# Designing an antibody Fv against a YARHG domain-containing protein

The target was a YARHG domain-containing protein from Hyphomicrobiales.

Target sequence (residues unprefixed below): MADQPCDQLWQQRNSIFKAGGYCFRTPRAIAAFGNAGCKYDNILDVPLSARDRQVVNDIQRIERIKACPR

Starting Fv (heavy chain H: and light chain L:, each numbered sequentially): VH: EVQLVESGGGVVQPGGSLRLSCAASGFTSDDYEDSWIRQAPGKGLEWVSGIEDPLGYPYYRDSVKGRFTISRDNSRKTLYLQMNSLRAEDTAVYYCARREYGEYSSRLKDYWGQGTTVTVSS VL: DIVMTQTPLSLPVTPGEPASISCRSNQDPLPSLSKNVIEWYLQKPGQSPRLLIYKASNRASGVPDRFSGSGAGTDFTLRISRVEAEDVGVYYCMQLILDTLTFGQGTKVDIK

Folding the sequences together gives this model.
């Protein structure tokens, strides 16, 4: 995980939100994943499993440590 | 002006409860982490709990798990620490702190409140 | 458990002279990012702490050039090239890990 490029980490994290039905708000995420069929405008409402929440938080922590672009 | 202001400290008996608040104002970034960090009298800094945006996922040091609950009310821009089953060793100044990450990995910025004092004594 | 050990714990200095503080971690949980997780903080008397150095060697905004950080792996150093009276206080190293932050025990820098 720590050795992965920033874009790969970004894609992994956001693919979890895409699968959860999140309605992306940034141009980058909309371009990469689209919003067709999305269900949740508030990221806190996205129904993530406990494991998926942990994975998202771990990836986000690594992105911050690596100083990845937002 | 960017500001963090703690409140809610006081004197309580062992086994008691307190809720600390940290009001955040003037912040524009949505890429940050908030923490409670405490300092017992004459002692060093000790991280207590943290919460990450955007999911609000909470983290705790082991000694406070099950007793303390960190939370955030985004509509009021306020961070909370609910402290239950307080013990003498919880006596400390409690700081709230924000770690704000810059766009495109620019400089890390930190912000700290003035601290609020919690005294647990009979 | 992560333990950050600072040496010395007390550092009396003469104004104008250099000072160095060592910080060692018992673990390197992110070896390819060992520098990225190391920070230094200063708490001046009666004040809240303030970030000095992040990513082991990057000065935070407003931190004078006399402060520098170095190191790799589990062994890191904060150096003050020329101590000034305003530099008195307690210096902490800190390791940021996935789910916790761990401070060293602190080094008190005083003018003798």
């Amino acid at each position: 995980m720590a050795d992965q490029p920033c874009d790969q980490l970004w894609q992994q994290r956001n693919s979890i939100f895409k699968a959860g039905g999140y309605c992306f708000r940034t141009p980058r995420a909309i371009a990469a994943f689209g919003n067709a069929g999305c269900k949740y405008d508030n990221i806190l409402d996205v129904p993530l499993s406990a494991r998926d929440r942990q994975v998202v938080n771990d990836i986000q922590r690594i992105e911050r440590i690596k100083a990845c672009p937002r | 002006e960017v500001q963090l202001v703690e409140s809610g400290g006081g004197v309580v008996q062992p086994g008691g409860s307190l809720r600390l608040s940290c009001a955040a104002s003037g912040f524009t970034s949505d890429d940050y982490e908030d923490s409670w960090i405490r300092q017992a009298p004459g002692k060093g800094l000790e991280w207590v709990s943290g919460i990450e945006d955007p999911l609000g996922y909470p983290y705790y040091r082991d000694s406070v798990k099950g007793r303390f609950t960190i939370s955030r009310d985004n509509s009021r821009k306020t961070l909370y620490l609910q402290m239950n089953s307080l013990r003498a060793e919880d006596t400390a100044v409690y700081y709230c702190a924000r770690r704000e990450y810059g766009e495109y990995s620019s400089r890390l910025k930190d912000y700290w409140g003035q601290g609020t004092t919690v005294t647990v004594s009979s | 458990d992560i333990v950050m050990t600072q040496t010395p714990l007390s550092l009396p200095v003469t104004p104008g002279e250099p000072a160095s503080i060592s910080c060692r971690s018992n673990q390197d949980p992110l070896p390819s990012l060992s520098k990225n997780v190391i920070e230094w903080y200063l708490q001046k008397p009666g004040q809240s702490p303030r970030l000095l150095i992040y990513k082991a060697s990057n000065r935070a905004s407003g931190v004078p050039d006399r402060f520098s950080g170095s190191g790799a792996g589990t062994d890191f150093t904060l150096r003050i090239s020329r101590v000034e009276a305003e530099d008195v206080g307690v210096y902490y190293c800190m390791q940021l890990i996935l789910d916790t932050l761990t401070f060293g025990q602190g080094t008190k820098v005083d003018i003798k």

All structures and binding effects here were computed, and none was measured.

## Candidate 1

This candidate had methionine in place of H:Asp31, asparagine in place of both H:Tyr57 and H:Tyr59, and tryptophan in place of L:Leu98. H:Asp31 had paired with Arg64 and Arg70, H:Tyr57 lay against Arg53 and Asn57, and H:Tyr59 grazed Asn57 and Arg61. L:Leu98 touched Ile62 and hydrogen-bonded through its backbone to Arg61.

Following these changes, the Fv was predicted to bind more strongly, and it became the working design. The pose shifted: H:Met31 met Arg13, H:Asn57 hydrogen-bonded to the target's Asn57, and H:Asn59 made no lasting contact. L:Trp98 lay against Arg61 and Ile65, with a backbone hydrogen bond to Arg64. Its broad ring plausibly suited those long side chains, though no change was tested alone.

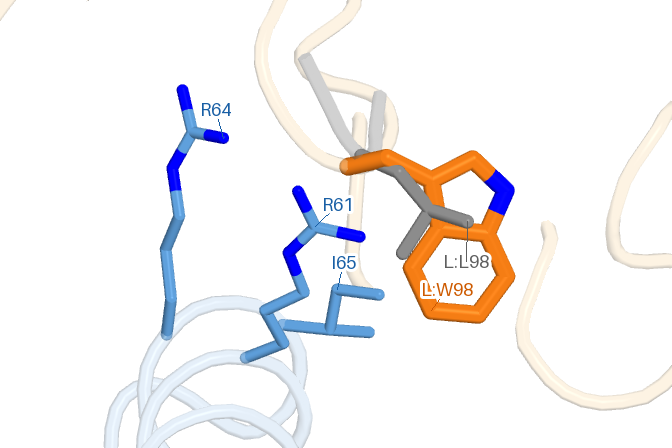
Tryptophan in place of L:Leu98 near Arg61, Arg64 and Ile65, with the old binder laid onto the new pose (old side chain gray, new orange, target blue). Dashes in these pictures mark polar contacts in a single prediction; the text follows the consensus of the predictions, so the two can differ.

## Candidate 2

Aspartate went in place of H:Met31, which touched Arg13, and leucine in place of H:Glu52, which had a hydrogen bond to Gln60 and a salt bridge to Arg64.

What this pair produced was far weaker predicted binding, with no reliable pose, so it was dropped. Leucine could replace neither polar interaction, but the restored aspartate may also have fitted the shifted pose poorly.

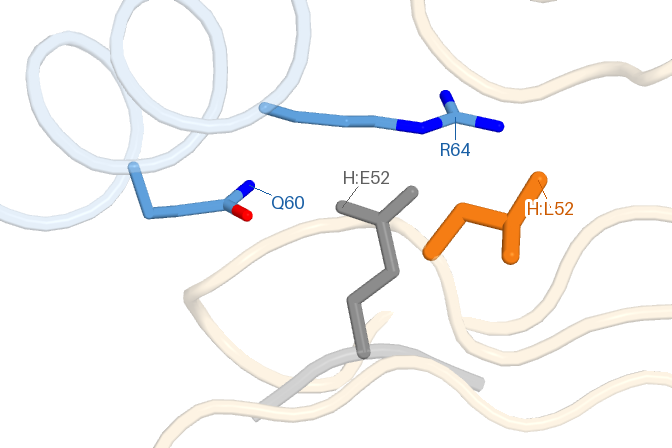
Leucine in place of H:Glu52 near Gln60 and Arg64, with the variant laid onto the earlier pose.

## Candidate 3

Here leucine stood in place of H:Tyr101 and tyrosine in place of L:Lys55. H:Tyr101 had rested on Ala67 and Arg70, while L:Lys55 lay along Lys66 and Ala67 and hydrogen-bonded to the Lys66 backbone.

This form was predicted to grip the target far less tightly and was discarded. No dependable pose emerged, perhaps because both changes disturbed the fit around Ala67.

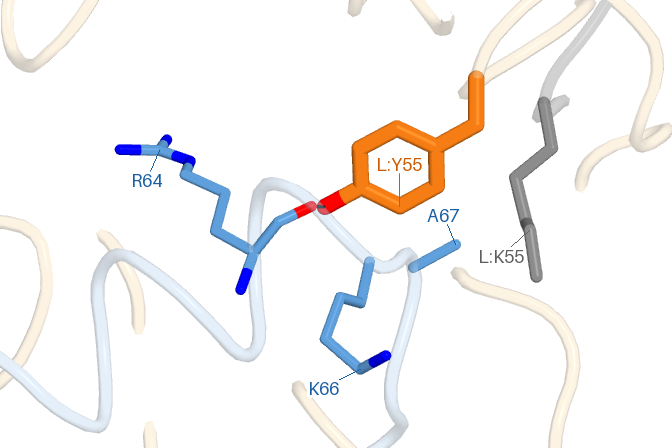
Tyrosine in place of L:Lys55, with Arg64, Lys66 and Ala67.

## Candidate 4

The only change was aspartate in place of H:Glu33, which formed salt bridges with Arg64 and Arg70.

With it, the Fv bound more strongly in the prediction, and the change was kept. H:Asp33 held both salt bridges, while H:Pro54 gained Arg13 and H:Leu55 gained Gln60, including a backbone hydrogen bond. The shorter acid probably let the neighboring CDR-H2 loop settle closer.

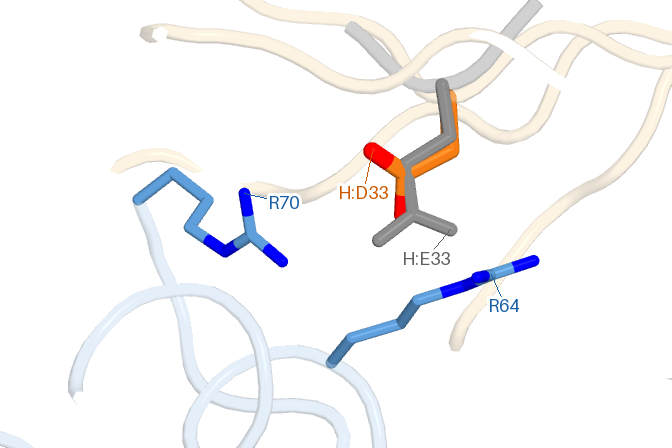
Aspartate in place of H:Glu33, with Arg64 and Arg70.

## Candidate 5

Glutamate went in place of L:Val37, a CDR-L1 residue resting against Ile65.

The result was much weaker computed binding, and the working design stood. L:Glu37 found no stable partner, and the heavy chain lost contacts with Arg53 and Thr26. Although the target was rich in arginine, this spot was hydrophobic and likely offered a charge nothing in return for shedding water.

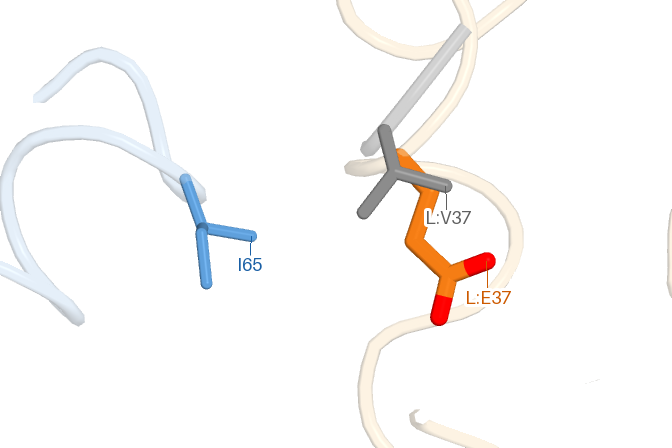
Glutamate in place of L:Val37, beside Ile65.

## Candidate 6

This candidate carried arginine in place of L:Asn36, which touched Ile65, and isoleucine in place of L:Leu101, which only brushed Arg64.

Its modelled grip was looser, so it was set aside. L:Ile101 remained marginal, while L:Arg36 brought a positive charge close to Lys66, making repulsion the likelier explanation.

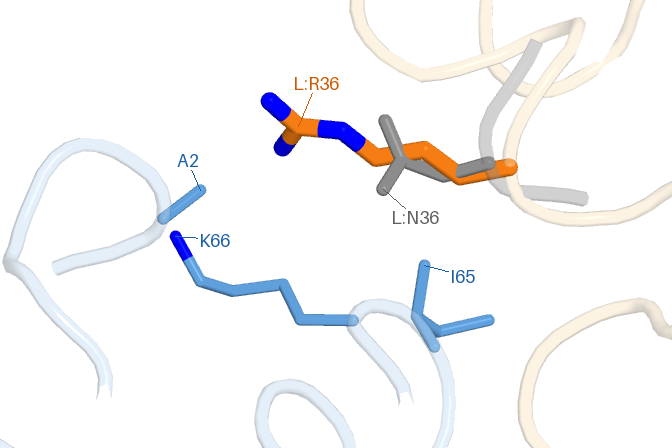
Arginine in place of L:Asn36, with Ala2, Ile65 and Lys66.

## Candidate 7

The changes were proline in place of H:Leu55, asparagine in place of H:Tyr104, lysine in place of L:Tyr54 and phenylalanine in place of L:Leu96. H:Leu55 had covered Arg53, Val56, Asn57 and Gln60; the others touched Arg28, Ala67 and Arg64, respectively.

Following these changes, the Fv was expected to bind far more weakly, and none was kept. No trustworthy pose was found. Proline could have distorted CDR-H2, but too much changed to single out a cause.

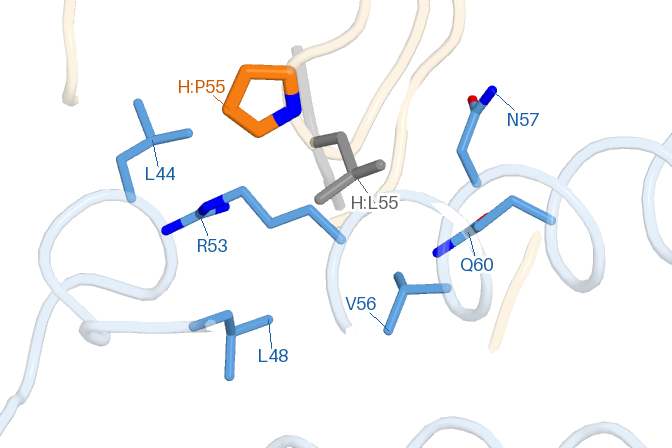
Proline in place of H:Leu55, with Leu44, Leu48, Arg53, Val56, Asn57 and Gln60.

## Candidate 8

Histidine went in place of H:Tyr104, which lay against Arg28, and arginine in place of L:Leu101, at the fringe of Arg64.

These produced far weaker predicted binding and were dropped. H:His104 still met Arg28, L:Arg101 held no contact, and the heavy chain lost interactions with Arg13, Gln60 and Thr26. A smaller ring or an added positive charge near this basic surface could have been responsible.

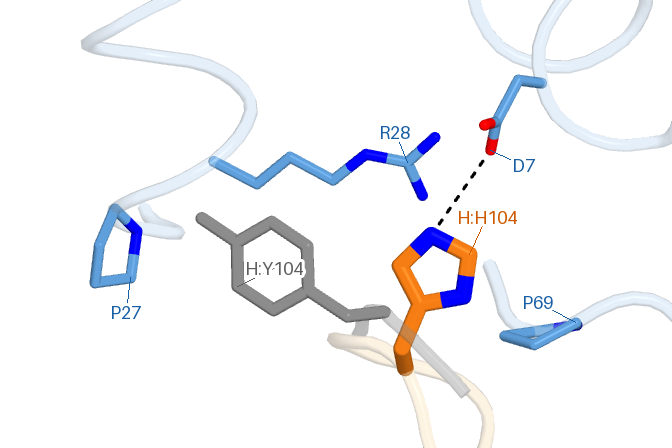
Histidine in place of H:Tyr104, with Asp7, Pro27, Arg28 and Pro69.

## Candidate 9

This one combined serine in place of H:Asp30, arginine in place of H:Asp53, proline in place of H:Leu55 and valine in place of L:Leu96. H:Asp30 had skimmed Tyr22, Arg25 and Thr26, and H:Asp53 had skimmed Gln60 and Arg70. H:Leu55 lay on the helix from Arg53 to Gln60, and L:Leu96 on Arg64.

The variant's predicted grip was far looser, with no credible pose, and it was abandoned. Removing acids and adding arginine probably suited the basic target poorly, and the proline was again a suspect.

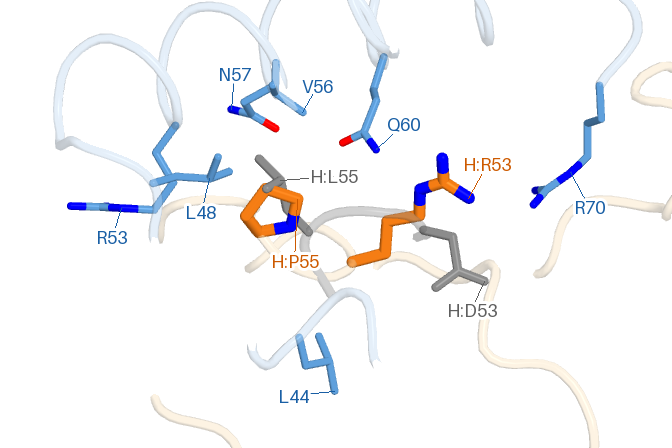
Proline in place of H:Leu55 and arginine in place of H:Asp53, with target residues including Arg53, Val56, Asn57, Gln60 and Arg70.

## Candidate 10

Asparagine went in place of H:Pro54, which nestled among Arg13, Phe17, Ile43 and Gln60. Leucine went in place of H:Gly102, whose backbone hydrogen-bonded to that of Arg70.

After these changes, computed binding was far weaker and the pose uncertain, so neither stayed. Asparagine was likely too polar for the Phe17 and Ile43 patch, and leucine may have crowded the close backbone approach.

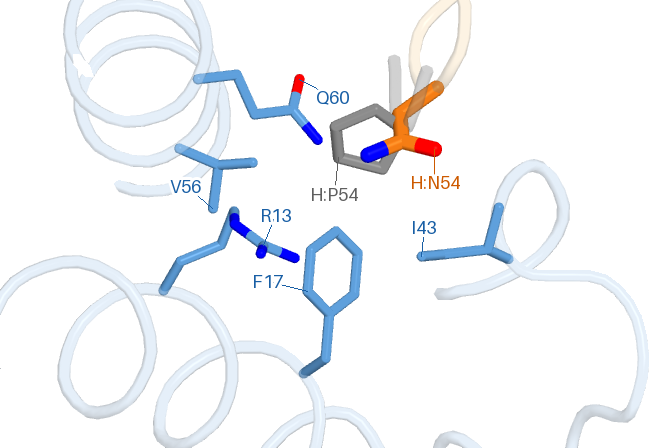
Asparagine in place of H:Pro54, with Arg13, Phe17, Ile43, Val56 and Gln60.

## Candidate 11

This candidate had arginine in place of H:Tyr104 and valine in place of L:Leu96, residues that had touched Arg28 and Arg64, respectively.

What came out was much weaker predicted binding, and the working design remained. H:Arg104 gained a salt bridge to Asp7 and touched Pro69, but sat against the like-charged Arg28. Neighboring CDR-H3 hydrogen bonds to Arg70 and Thr26 vanished, and L:Val96 hardly reached the target. The new salt bridge apparently could not offset these costs.

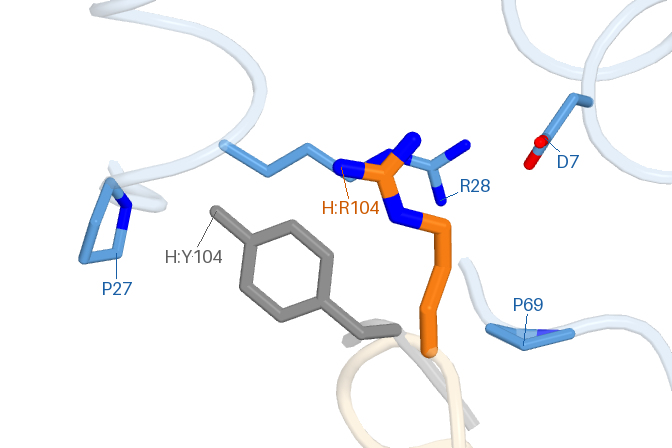
Arginine in place of H:Tyr104, with Asp7, Pro27, Arg28 and Pro69.

## Candidate 12

Phenylalanine went in place of L:Val37, next to Ile65, and asparagine in place of L:Lys55, which ran along Lys66 and Ala67.

This form was modelled as gripping far less tightly, without a settled pose, and was discarded. The ring may have been too bulky, or asparagine too short to reproduce lysine's contacts.

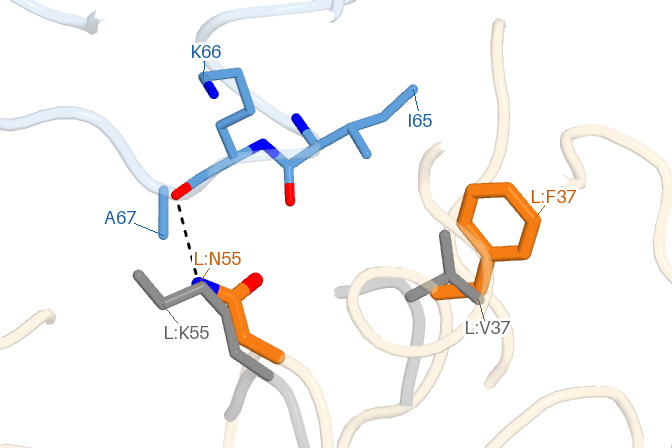
Asparagine in place of L:Lys55 and phenylalanine in place of L:Val37, with Ile65, Lys66 and Ala67.

## Candidate 13

Threonine stood in place of H:Pro54 and glutamine in place of H:Leu55. The old pair had covered a surface including Phe17, Ile43, Val56 and Gln60.

Following this exchange, the Fv was predicted to bind far more weakly, and it was dropped. H:Thr54 hydrogen-bonded to Gln60 but no longer touched Arg13 or Phe17, while H:Gln55 hydrogen-bonded to Arg53 and Asn57. Exposed hydrogen bonds compete with water, so they were probably a poor trade for nonpolar contact.

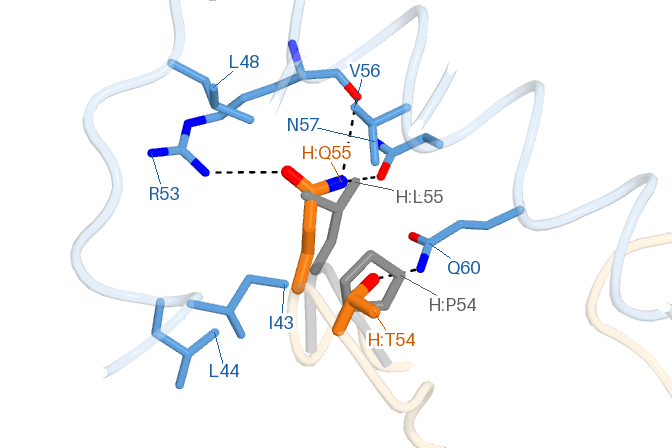
Glutamine in place of H:Leu55 and threonine in place of H:Pro54, with target residues including Ile43, Arg53, Val56, Asn57 and Gln60.

## Candidate 14

Glycine went in place of L:Ile97, a CDR-L3 residue with no persistent target contact.

It left predicted binding essentially unaltered and was not adopted. L:Gly97 made no contact either. The heavy chain gained interactions with Arg61 and L:Leu96 lost Arg64, shifts that seemingly balanced out.

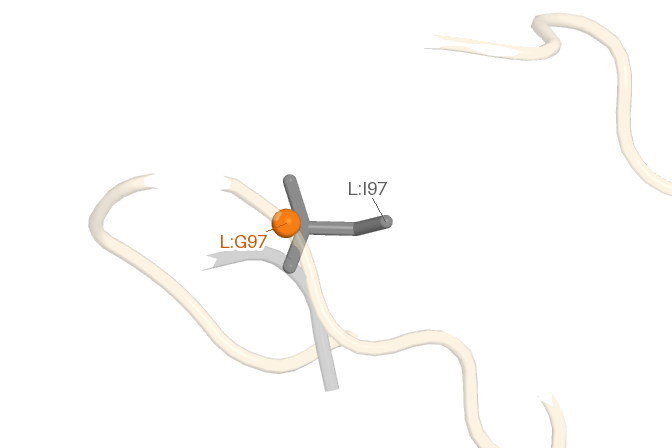
Glycine in place of L:Ile97, with no target residue close enough to draw.

## Candidate 15

This candidate had tyrosine in place of L:Asn36 and alanine in place of L:Val37, both of which had touched Ile65.

This form gripped more tightly in the prediction and became the working design. L:Tyr36 lay across Ile65 and Lys66, L:Ala37 only grazed Ile65, and L:Leu30 and L:Leu33 gained Ile65 and Ala2, respectively. The H:Asp33 salt bridge to Arg64 and the L:Lys55 hydrogen bond to Lys66 were lost. A neutral ring could plausibly cover lysine's hydrocarbon stem without repulsion, with alanine making room, though neither was tested alone.

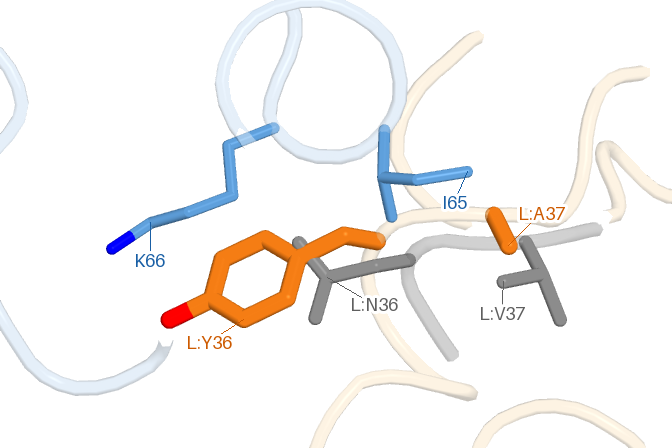
Tyrosine in place of L:Asn36 and alanine in place of L:Val37, with Ile65 and Lys66.

## Candidate 16

Phenylalanine went in place of H:Glu52, which had a salt bridge to Arg64, and tyrosine returned in place of H:Asn59, which had no regular contact.

Following these changes, the Fv was predicted to bind more strongly, and both were carried forward. H:Phe52 lay against Arg64, H:Tyr59 brushed Asn57 and Gln60, and L:Asp99 took up a salt bridge with Arg64, although backbone hydrogen bonds to Gln60 and Arg64 were lost. A flat ring may suit arginine better than the leucine of candidate 2 did, but the accompanying changes differed too.

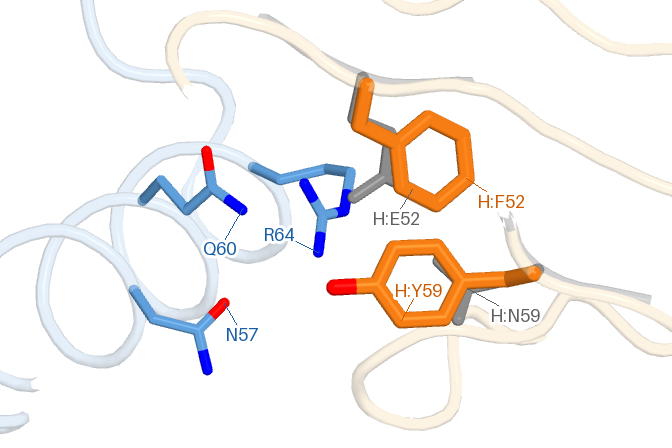
Phenylalanine in place of H:Glu52 and tyrosine in place of H:Asn59, with Asn57, Gln60 and Arg64.

## Candidate 17

Aspartate went in place of H:Ser105, which just reached Pro69.

What it produced was about the same computed binding, and it was not kept. H:Asp105 was equally peripheral, and its charge apparently found no partner.

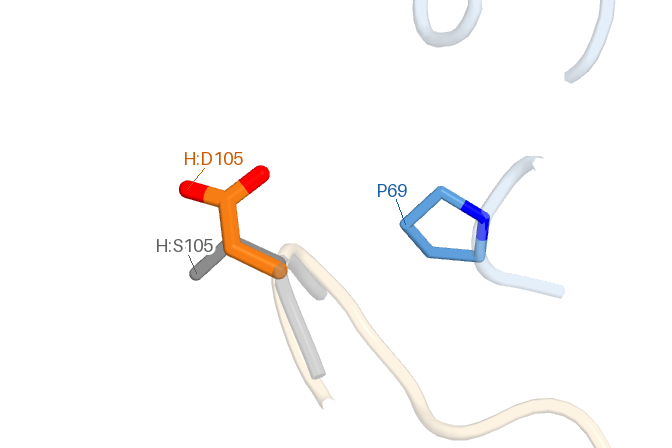
Aspartate in place of H:Ser105, near Pro69.

## Candidate 18

Arginine went in place of L:Ile38, which held no contact with the target.

This form was predicted to grip about as tightly, so the working design stayed. L:Arg38 also made no contact, which probably explained why its charge was tolerated.

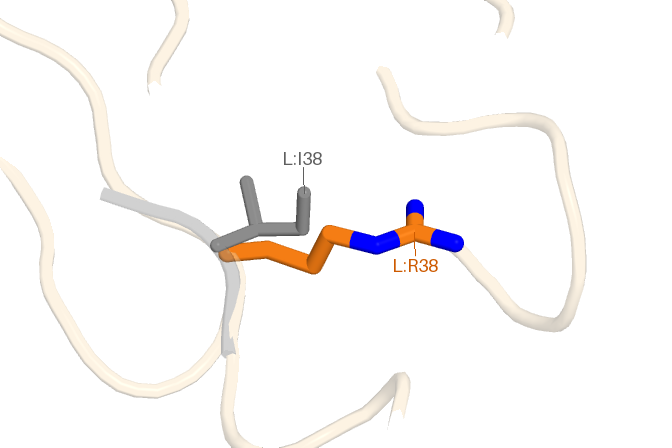
Arginine in place of L:Ile38, with no target residue close enough to draw.

## What the target wanted

The best design was candidate 16, predicted to bind far better than the start, in a confidently modelled pose. It differed by H:Met31, H:Asp33, H:Phe52, H:Asn57, L:Tyr36, L:Ala37 and L:Trp98.

Final sequence: VH: EVQLVESGGGVVQPGGSLRLSCAASGFTSDMYDDSWIRQAPGKGLEWVSGIFDPLGNPYYRDSVKGRFTISRDNSRKTLYLQMNSLRAEDTAVYYCARREYGEYSSRLKDYWGQGTTVTVSS VL: DIVMTQTPLSLPVTPGEPASISCRSNQDPLPSLSKYAIEWYLQKPGQSPRLLIYKASNRASGVPDRFSGSGAGTDFTLRISRVEAEDVGVYYCMQLIWDTLTFGQGTKVDIK

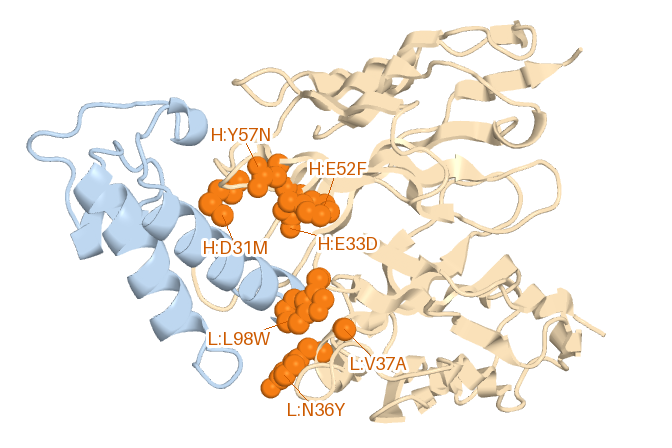
The final complex, with the target pale blue, the binder pale orange and side chains that differ from the start as orange spheres.

The predictions favored nonpolar and aromatic cover over the target's stretch from Arg61 to Ala67. L:Trp98 lay on Arg61 and Ile65, H:Phe52 on Arg64, and L:Tyr36 on Ile65 and Lys66, supported by L:Leu30, L:Leu33 and L:Leu96. A small, neutral residue suited L:37. H:Tyr101, L:Tyr54 and L:Lys55 surrounded Ala67.

They also favored keeping nonpolar H:Pro54 and H:Leu55 against Phe17, Ile43 and Val56, glycine at H:102 for its backbone bond to Arg70, and tyrosine at H:104 against Arg28, though these positions were only varied alongside others. Acids fitted where they met arginines, as L:Asp99 did with Arg61 and Arg64. Aspartate was preferred to glutamate at H:33, although its salt bridges did not persist in the final model.

The predictions disfavored designs with positive charge beside Lys66 or Arg28, an acid or a bulky ring at L:37, or polar replacements on the hydrophobic patch under CDR-H2.